# Replacing residues in a minibinder against an S-protein homolog

The target is an S-protein homolog from Spirurina.

Target sequence: MMIISKWFLLCIVVGWTIKQSDTRKRRILNEITLINSVGRNLKLRCQSILTDLRDQWLEPDEKFTFSFHDFDRGNLHFWCDAYGLKHFDEHFDIFGESAPSDVNITWILHRDGLYMNDADLPFFSWWSWQSFF

Starting binder sequence: MTEKERKQELFAEIFLKALEKEPPKFQRIFMRFYQLLRRGEFEAAEAYEASLSPEERKKLRRFMNRAAQELAMRILRARRQ

Backbone model:
């Protein structure tokens, strides 16, 4: 009768746990929609290190939607430059860094700030730092 | 500590860390803009920003928006936990 060492059983369990915890690289299809709710024409240019979506011209209430897979570090961060909001252009994150990395995000550009999804209050106001000074 | 004071401390922490990494020329631009905001002189702050070169103006707005977004992210993370 062979006695199985508890160390042998521990190694089997640890090996199975390691194999089952071996994370396979998941390809997540992310989708971002940006909506022009400013009431005037906008130019929007969104990009990551790997991807430049180039100039997008949005009439009032138009949307821009794009999808990407976040399997390389170059697509872990998207940002936009928006032109025509006010007297100044705006630069902001829309995915990663100072923005959430949710699978689906809708960003709504208003005159007072940037809104996330269907929120009643802005994610931040273009001049939100005024309340901090 | 009031909610306003807590927000001011959080915001100062965020932008002071980020400002450390910037060249001295930008640090001076930011500090001048910041002083106007602290005094509540928002029209003067806007005029100062408009007096900057296009590149300096874009960098200043990026810097300010990033700090505001980071504060928003801290609030969002707290709510999600």

All structures and effects here are computed rather than measured, and each outcome rests on how a prediction model rates the interface.

## Step 1: R38E/R66F

Problem: Binder Arg38, in helix 2, rests against target Phe133, while Arg66, in helix 4, grazes target Ser98. What does R38E/R66F do?

Solution: Predicted affinity falls sharply, and the starting design stays. The variant cannot be placed reliably, so its contacts are unknown. Losing two positive charges may matter at a site with several acidic residues.

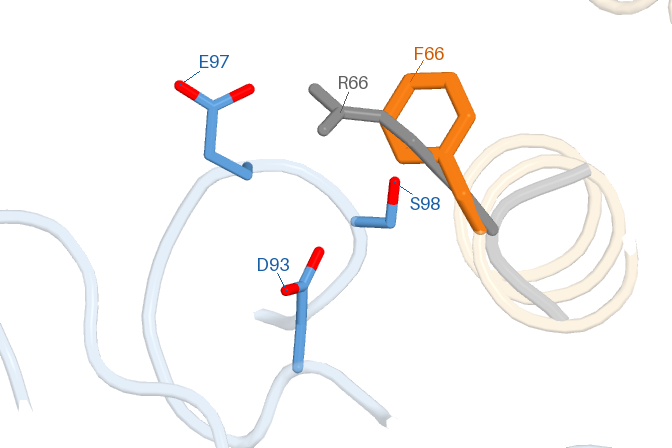
R66F near target Asp93, Glu97 and Ser98, with the old side chain gray, the new one orange and target residues blue. Each close-up shows one of several predicted models, with close polar atoms joined by dashes; the text follows the consensus of the predictions, so the two can differ.

## Step 2: Q69M

Problem: Binder Gln69, in helix 4, hydrogen-bonds to the target backbone at Asp93 and Ser98 and lies against target Phe123 and Phe124. How does Q69M compare?

Solution: It ranks lower and is dropped. Methionine keeps the packing and adds target Phe92, but loses both hydrogen bonds. The extra nonpolar contact probably cannot make up for leaving those backbone groups without their partner.

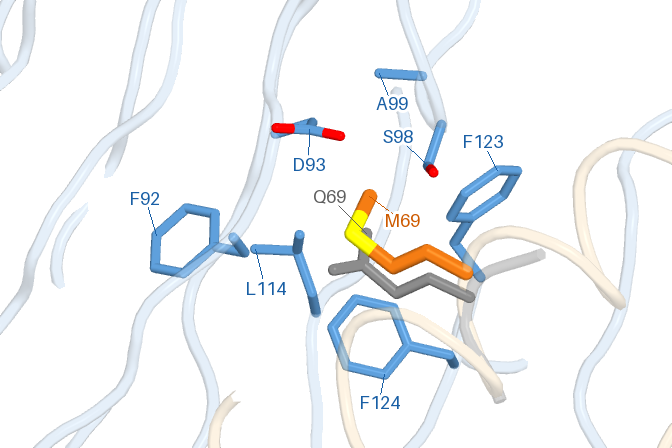
Q69M among target Phe92, Asp93, Ser98, Phe123 and Phe124.

## Step 3: Y34S/R80M

Problem: Binder Tyr34, in helix 2, touches target Phe133, and Arg80, ending helix 4, forms a salt bridge with target Asp102. What follows from Y34S/R80M?

Solution: The pair is computed to be very unfavorable and is discarded. No dependable complex emerges. Serine lacks the ring and methionine the charge, so either end of the interface could suffer.

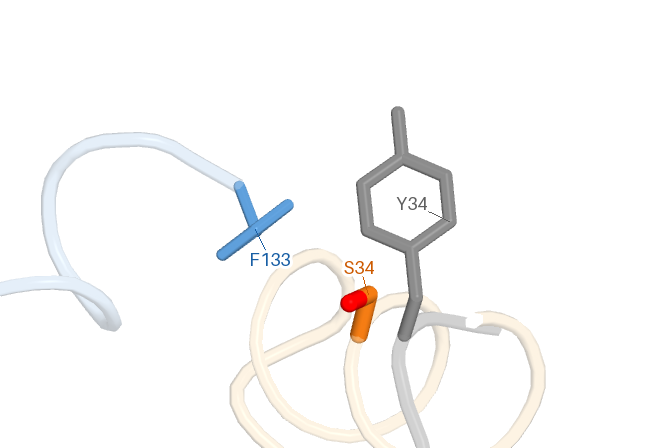
Y34S beside target Phe133, overlaid on the earlier pose.

## Step 4: F11R/R66H

Problem: Binder Phe11, in helix 1, meets target Phe132, whereas Arg66 only brushes target Ser98. How does F11R/R66H fare?

Solution: Predicted affinity falls, so neither replacement is kept. The binding geometry is uncertain. Putting a charge where two aromatic rings met is a plausible cause, though His66 may contribute.

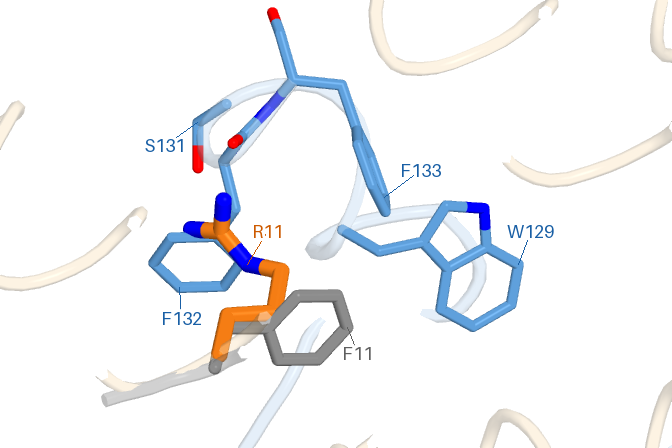
F11R overlaid near target Trp129, Phe132 and Phe133.

## Step 5: K7D/R61Y

Problem: Binder Lys7, in helix 1, has no lasting target contact. Arg61, in helix 4, pairs with target Glu90 and leans on target Phe88. What is the effect of K7D/R61Y?

Solution: The variant ranks far lower and is set aside. Its placement is unresolved. Tyrosine cannot form the salt bridge, which may explain part of the drop, but the charge reversal at position 7 comes with it.

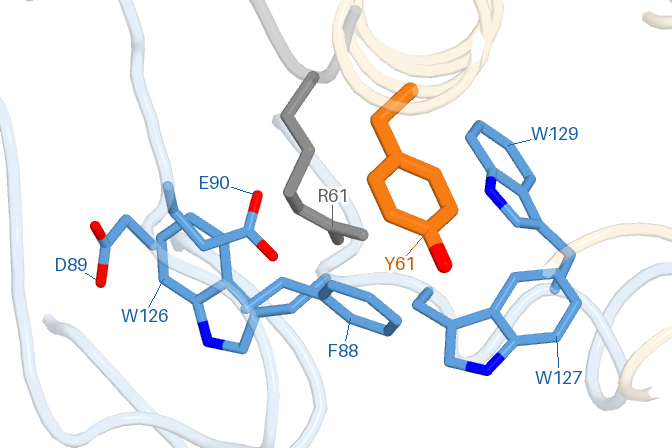
R61Y near target Phe88, Glu90 and Trp127.

## Step 6: L71D

Problem: Binder Leu71, in helix 4, makes no consistent contact with the target. What happens with L71D?

Solution: Predicted affinity falls steeply, and leucine stays. There is no trustworthy pose, and the contacts do not explain the loss. Aspartate is charged and a poor helix former, so it may disturb the binder's own fold.

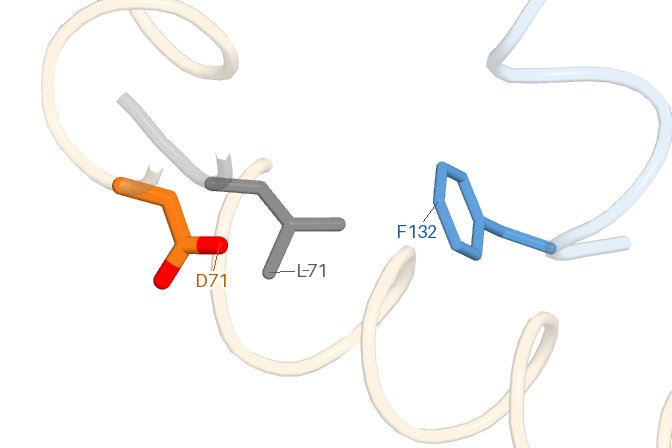
L71D overlaid near target Phe132.

## Step 7: K7Y

Problem: Binder Lys7 has no regular partner on the target. Where does K7Y rank?

Solution: It ranks higher and becomes the best design so far, so Tyr7 is carried forward. Tyrosine finds no stable target contact either, and binder Leu76 loses touch with target Met116. These contacts leave the gain unexplained.

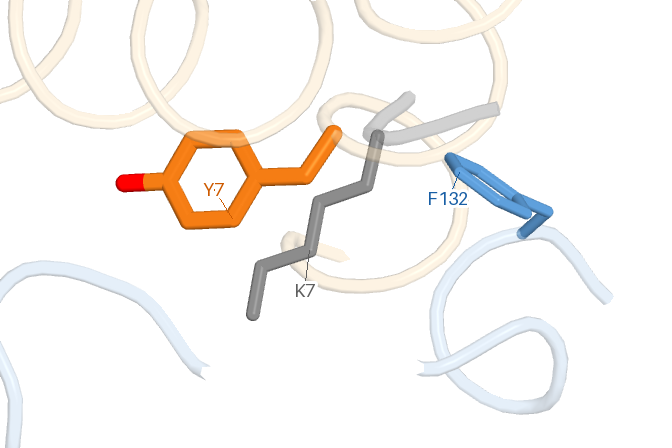
K7Y with target Phe132.

## Step 8: Q69N

Problem: In the K7Y design, binder Gln69 still bonds to the backbone of target Asp93 and Ser98 and touches target Phe123 and Phe124. What does Q69N, one methylene shorter, do?

Solution: The replacement is computed to be strongly unfavorable and is not kept. Asn69 reaches only target Ser98, and the binder shifts. Binder Lys4 gains target Phe133, but Phe33 loses target Trp127, Arg62 loses target Asp81 and His91, and Glu3 approaches the like-charged target Asp120. In this background, the shorter reach seems to cost more than the shift returns.

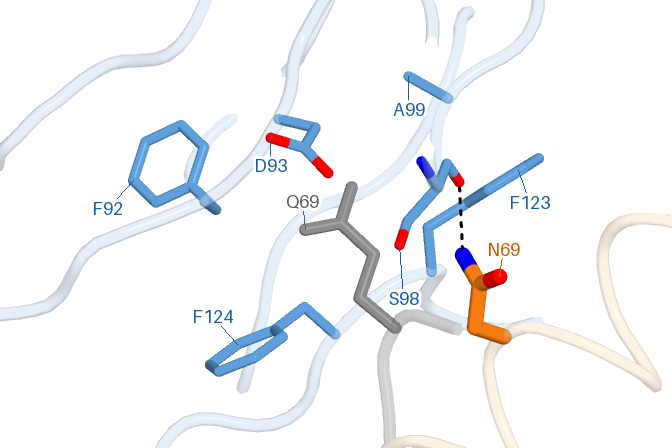
Q69N with target Asp93, Ser98, Phe123 and Phe124.

## Step 9: Q8L/Q69N

Problem: Binder Gln8, in helix 1, now just skims target Phe132, while Gln69 spans target Asp93 and Ser98. How does Q8L/Q69N compare with the K7Y design?

Solution: It ranks much lower and is dropped. The model finds no convincing arrangement. Q69N alone already causes a large loss, so little can be inferred about Leu8.

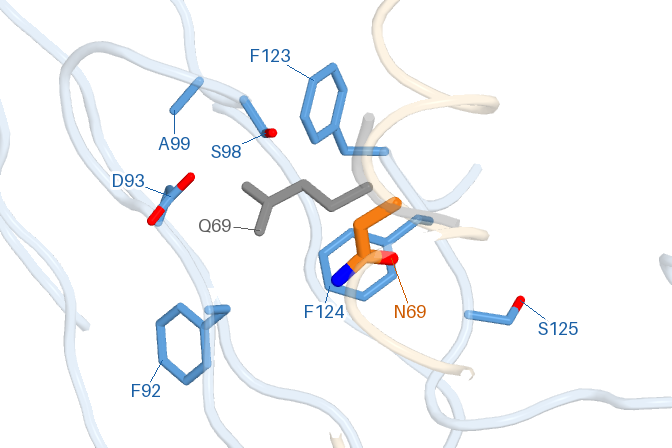
Q69N overlaid beside target Asp93, Ser98 and Phe124.

## Step 10: L37V/A72H

Problem: Binder Leu37, in helix 2, nestles against target Trp129 and Phe133, and Ala72, in helix 4, against target Phe123. What comes of L37V/A72H?

Solution: A large fall in predicted affinity rules the pair out. New contacts cannot be assigned with confidence. Valine may be too short for its rings, or histidine too bulky for the space alanine fills.

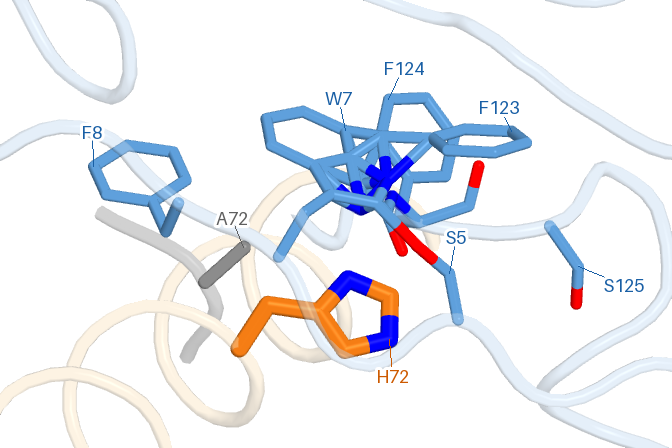
A72H near target Trp7, Phe8, Phe123 and Phe124.

## Step 11: R61Q/Q69L

Problem: Binder Arg61 forms a salt bridge with target Glu90, and Gln69 bonds to the target backbone at Asp93 and Ser98. How does R61Q/Q69L fare?

Solution: It is computed to be highly unfavorable, and the K7Y design stands. The pose is in doubt. Glutamine has no charge and leucine no polar side-chain group, so two polar anchors are probably weakened together.

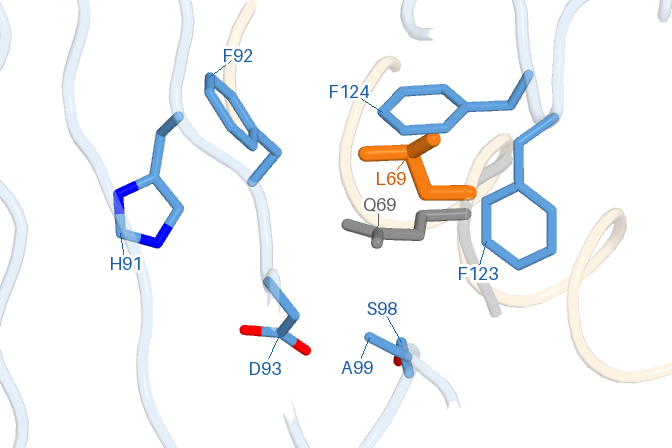
Q69L overlaid among target Phe92, Asp93, Ser98 and Phe124.

## Step 12: F11M/N65F

Problem: Binder Phe11 touches target Phe132. Asn65, in helix 4, hydrogen-bonds to target Glu90 and the Trp127 backbone, and sits against target Phe124 and Trp127. What does F11M/N65F do?

Solution: Predicted affinity falls a long way, and both replacements are discarded. No clear binding mode appears. Phenylalanine cannot reproduce asparagine's hydrogen bonds and may crowd the site, though losing the ring at position 11 could also count.

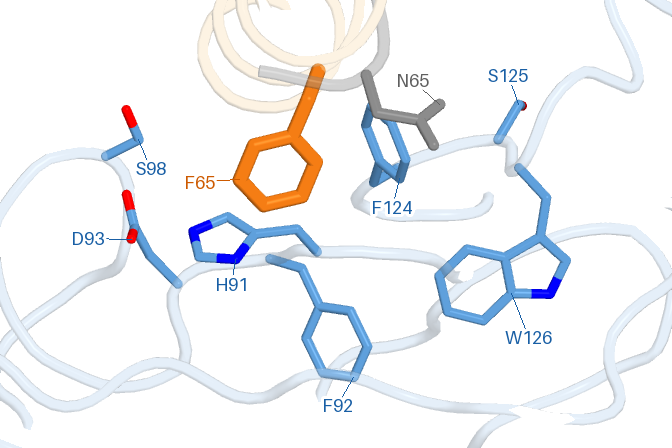
N65F near target His91, Phe92, Phe124 and Trp126.

## Step 13: L37G/R61I

Problem: Binder Leu37 contacts target Trp129 and Phe133, while Arg61 pairs with target Glu90. Where does L37G/R61I rank?

Solution: It ranks far below the best design so far and is dropped. Its position on the target is uncertain. Glycine removes a nonpolar side chain and can loosen a helix, while isoleucine removes a charge; either could be responsible.

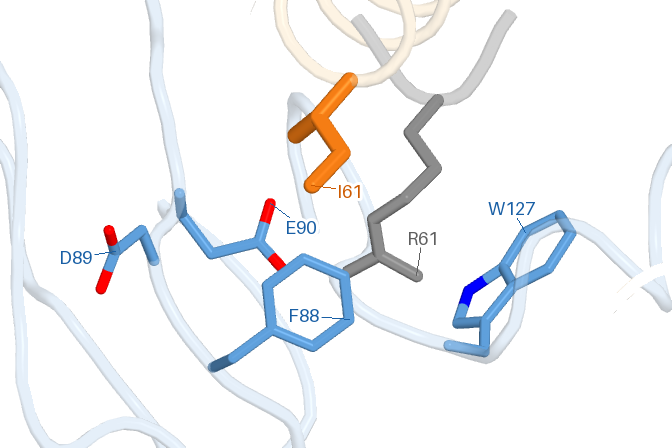
R61I with target Phe88, Asp89, Glu90 and Trp127.

## Step 14: R61Q/M73F

Problem: Binder Met73, in helix 4, lies along target Ser98, Ala99, Pro100 and Phe123, and Arg61 bridges to target Glu90. What follows from R61Q/M73F?

Solution: The pair is computed to be very unfavorable and is not adopted. The modelled complex is unreliable. A rigid ring may fit this loop less well than flexible methionine, but the missing salt bridge could be enough.

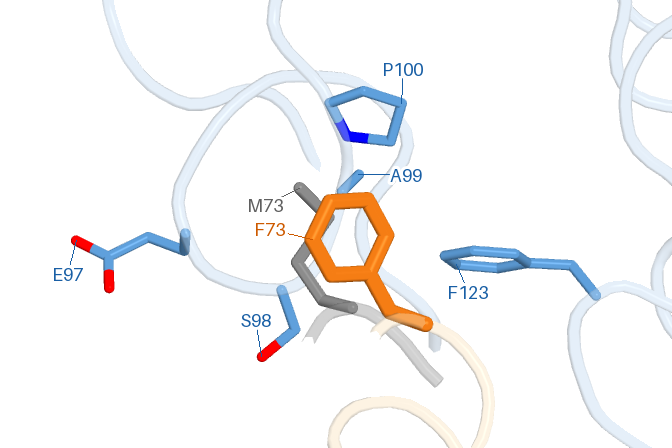
M73F overlaid near target Ser98, Ala99, Pro100 and Phe123.

## Step 15: R62E

Problem: Binder Arg62, in helix 4, makes a salt bridge with target Asp81 and touches target His91. What happens with R62E?

Solution: Predicted affinity falls heavily, so arginine remains. The binder takes a different pose, in which Glu62 has no lasting partner. Turning an attraction to target Asp81 into a repulsion probably disfavors the earlier arrangement.

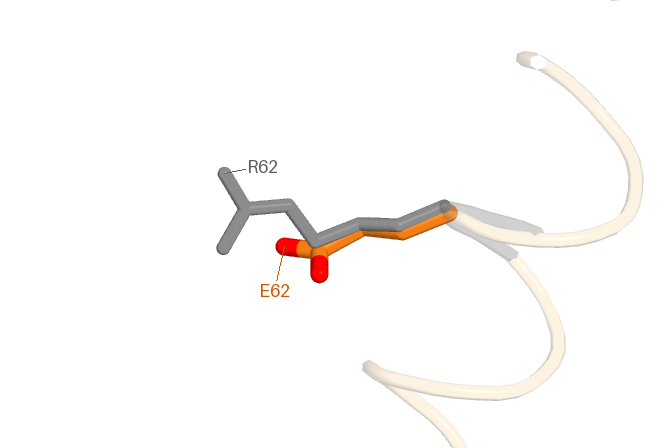
R62E in the new pose, with no target residue close enough to draw.

## Step 16: R61N/M64L

Problem: In binder helix 4, Arg61 pairs with target Glu90 and Met64 rests on target Trp127. How does R61N/M64L compare?

Solution: The variant ranks much lower and is set aside. Its contacts cannot be read reliably. Every variant lacking Arg61 has fared poorly, which suggests the salt bridge matters, although each also carries a second replacement.

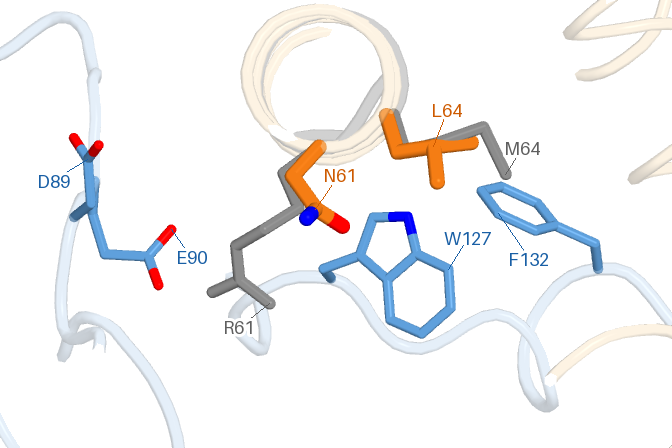
R61N/M64L overlaid near target Glu90, Trp127 and Phe132.

## Step 17: L37F/L76V

Problem: Binder Leu37 meets target Trp129 and Phe133, and Leu76, in helix 4, meets target Pro100 and Phe123. What is the effect of L37F/L76V?

Solution: Predicted affinity falls greatly, and both leucines stay. In a shifted pose, Phe37 keeps target Phe133 but trades Trp129 for Gln130, while Val76 only grazes target Phe123. Poorer nonpolar packing at either site is a likely cause.

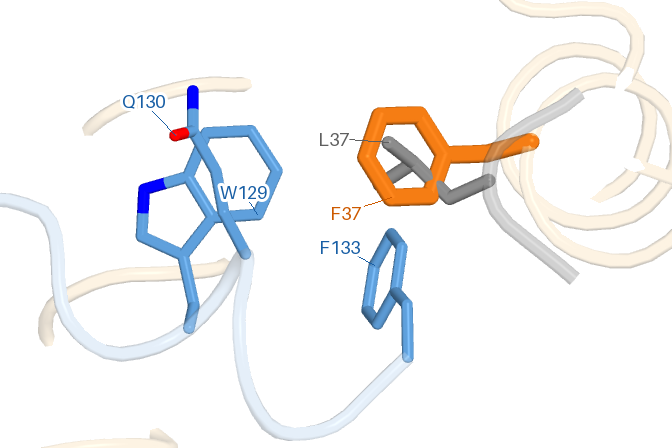
L37F beside target Trp129, Gln130 and Phe133.

## Step 18: E49M/Q69N

Problem: Binder Glu49, in helix 3, lightly touches target Trp127. Gln69 bonds to the backbone of target Asp93 and Ser98 and contacts target Phe123 and Phe124. What does E49M/Q69N do to the K7Y design?

Solution: Predicted affinity rises, and both replacements join the best design so far. Met49 settles against target Trp127 and Trp129, while Asn69 holds only target Ser98. The binder shifts, with the gains and losses seen in step 8, and Tyr7 now also reaches target Leu121.

Because Q69N alone ranks far lower on the same background, E49M makes the difference. A flexible, nonpolar side chain probably suits the two tryptophans better than a carboxylate and supports the shifted pose. Whether Asn69 helps or is merely tolerated is unknown, since E49M is not tested alone.

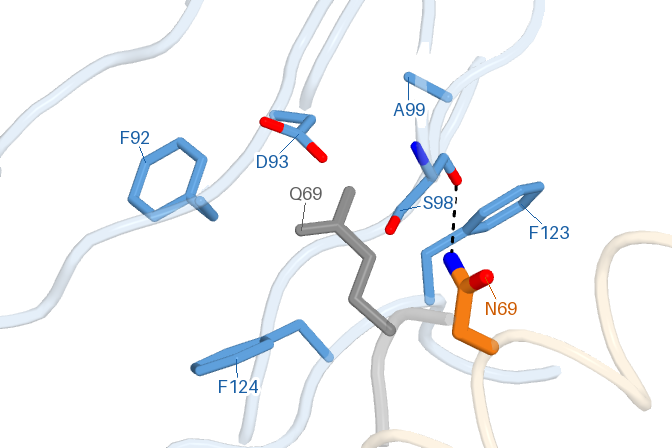
Q69N among target Asp93, Ser98, Phe123 and Phe124.

## Step 19: Q8L

Problem: Binder Gln8 now hydrogen-bonds to the backbone of target Phe133. How does Q8L fare?

Solution: It is computed to be strongly unfavorable, and glutamine is retained. Leu8 lies against target Phe132 and Phe133, but the pose moves. Binder Glu46 loses its hydrogen bond to target Trp127 and Met49 loses target Trp129, although Glu3 does move away from target Asp120. The Gln8 hydrogen bond probably helps hold the binder in register.

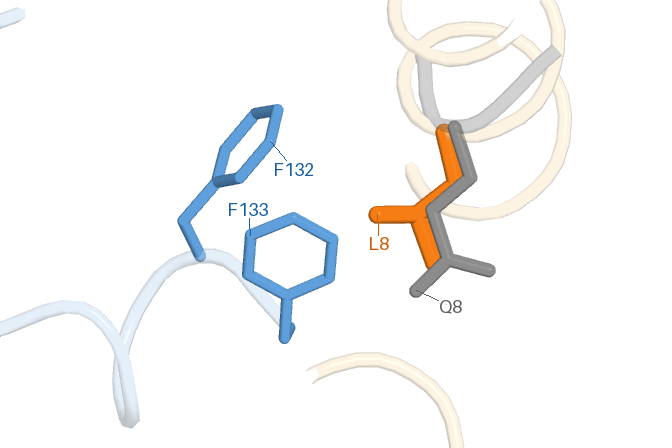
Q8L beside target Phe132 and Phe133.

## The design with K7Y/E49M/Q69N

The best design overall carries K7Y/E49M/Q69N. It ranks far higher than the start, and its interface is predicted with confidence.

Final binder sequence: MTEKERYQELFAEIFLKALEKEPPKFQRIFMRFYQLLRRGEFEAAEAYMASLSPEERKKLRRFMNRAANELAMRILRARRQ

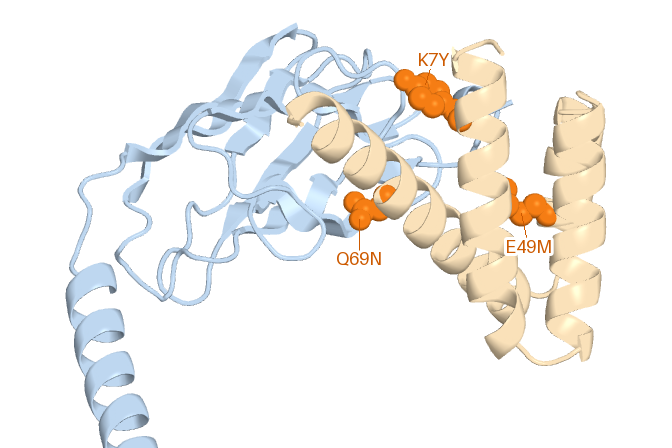
The whole complex, with the target pale blue, the binder pale orange and the K7Y/E49M/Q69N side chains as orange spheres.

## What this target wants from a binder

The predictions favor nonpolar cover for the target's aromatic tail of Trp127, Trp129, Phe132 and Phe133. Binder Met49 is the clearest case, at least alongside Asn69. Phe11, Phe33, Tyr34, Leu37, Met64 and Leu71 also line that tail in the final model. Nearby, binder Tyr7 touches target Leu121, though its benefit appears before that contact does. Small Ala72 and the larger Met73 and Leu76 cover the patch formed by target Pro100, Met116 and Phe123.

The predictions also favor polar anchors: amides at binder positions 8, 65 and 69 for the target backbone, and arginines at 61, 79 and 80 opposite target Glu90, Asp120 and Asp102. Among these, single replacements test only positions 8 and 69; the rest are inferred from paired replacements or modelled contacts.

The changes to avoid, by these predictions, are swapping those amides for nonpolar side chains, even beside aromatic rings, removing the charge at binder position 61, and placing an acid at 62 or 71. Shortening Gln69 to asparagine is favored only in the company of Met49.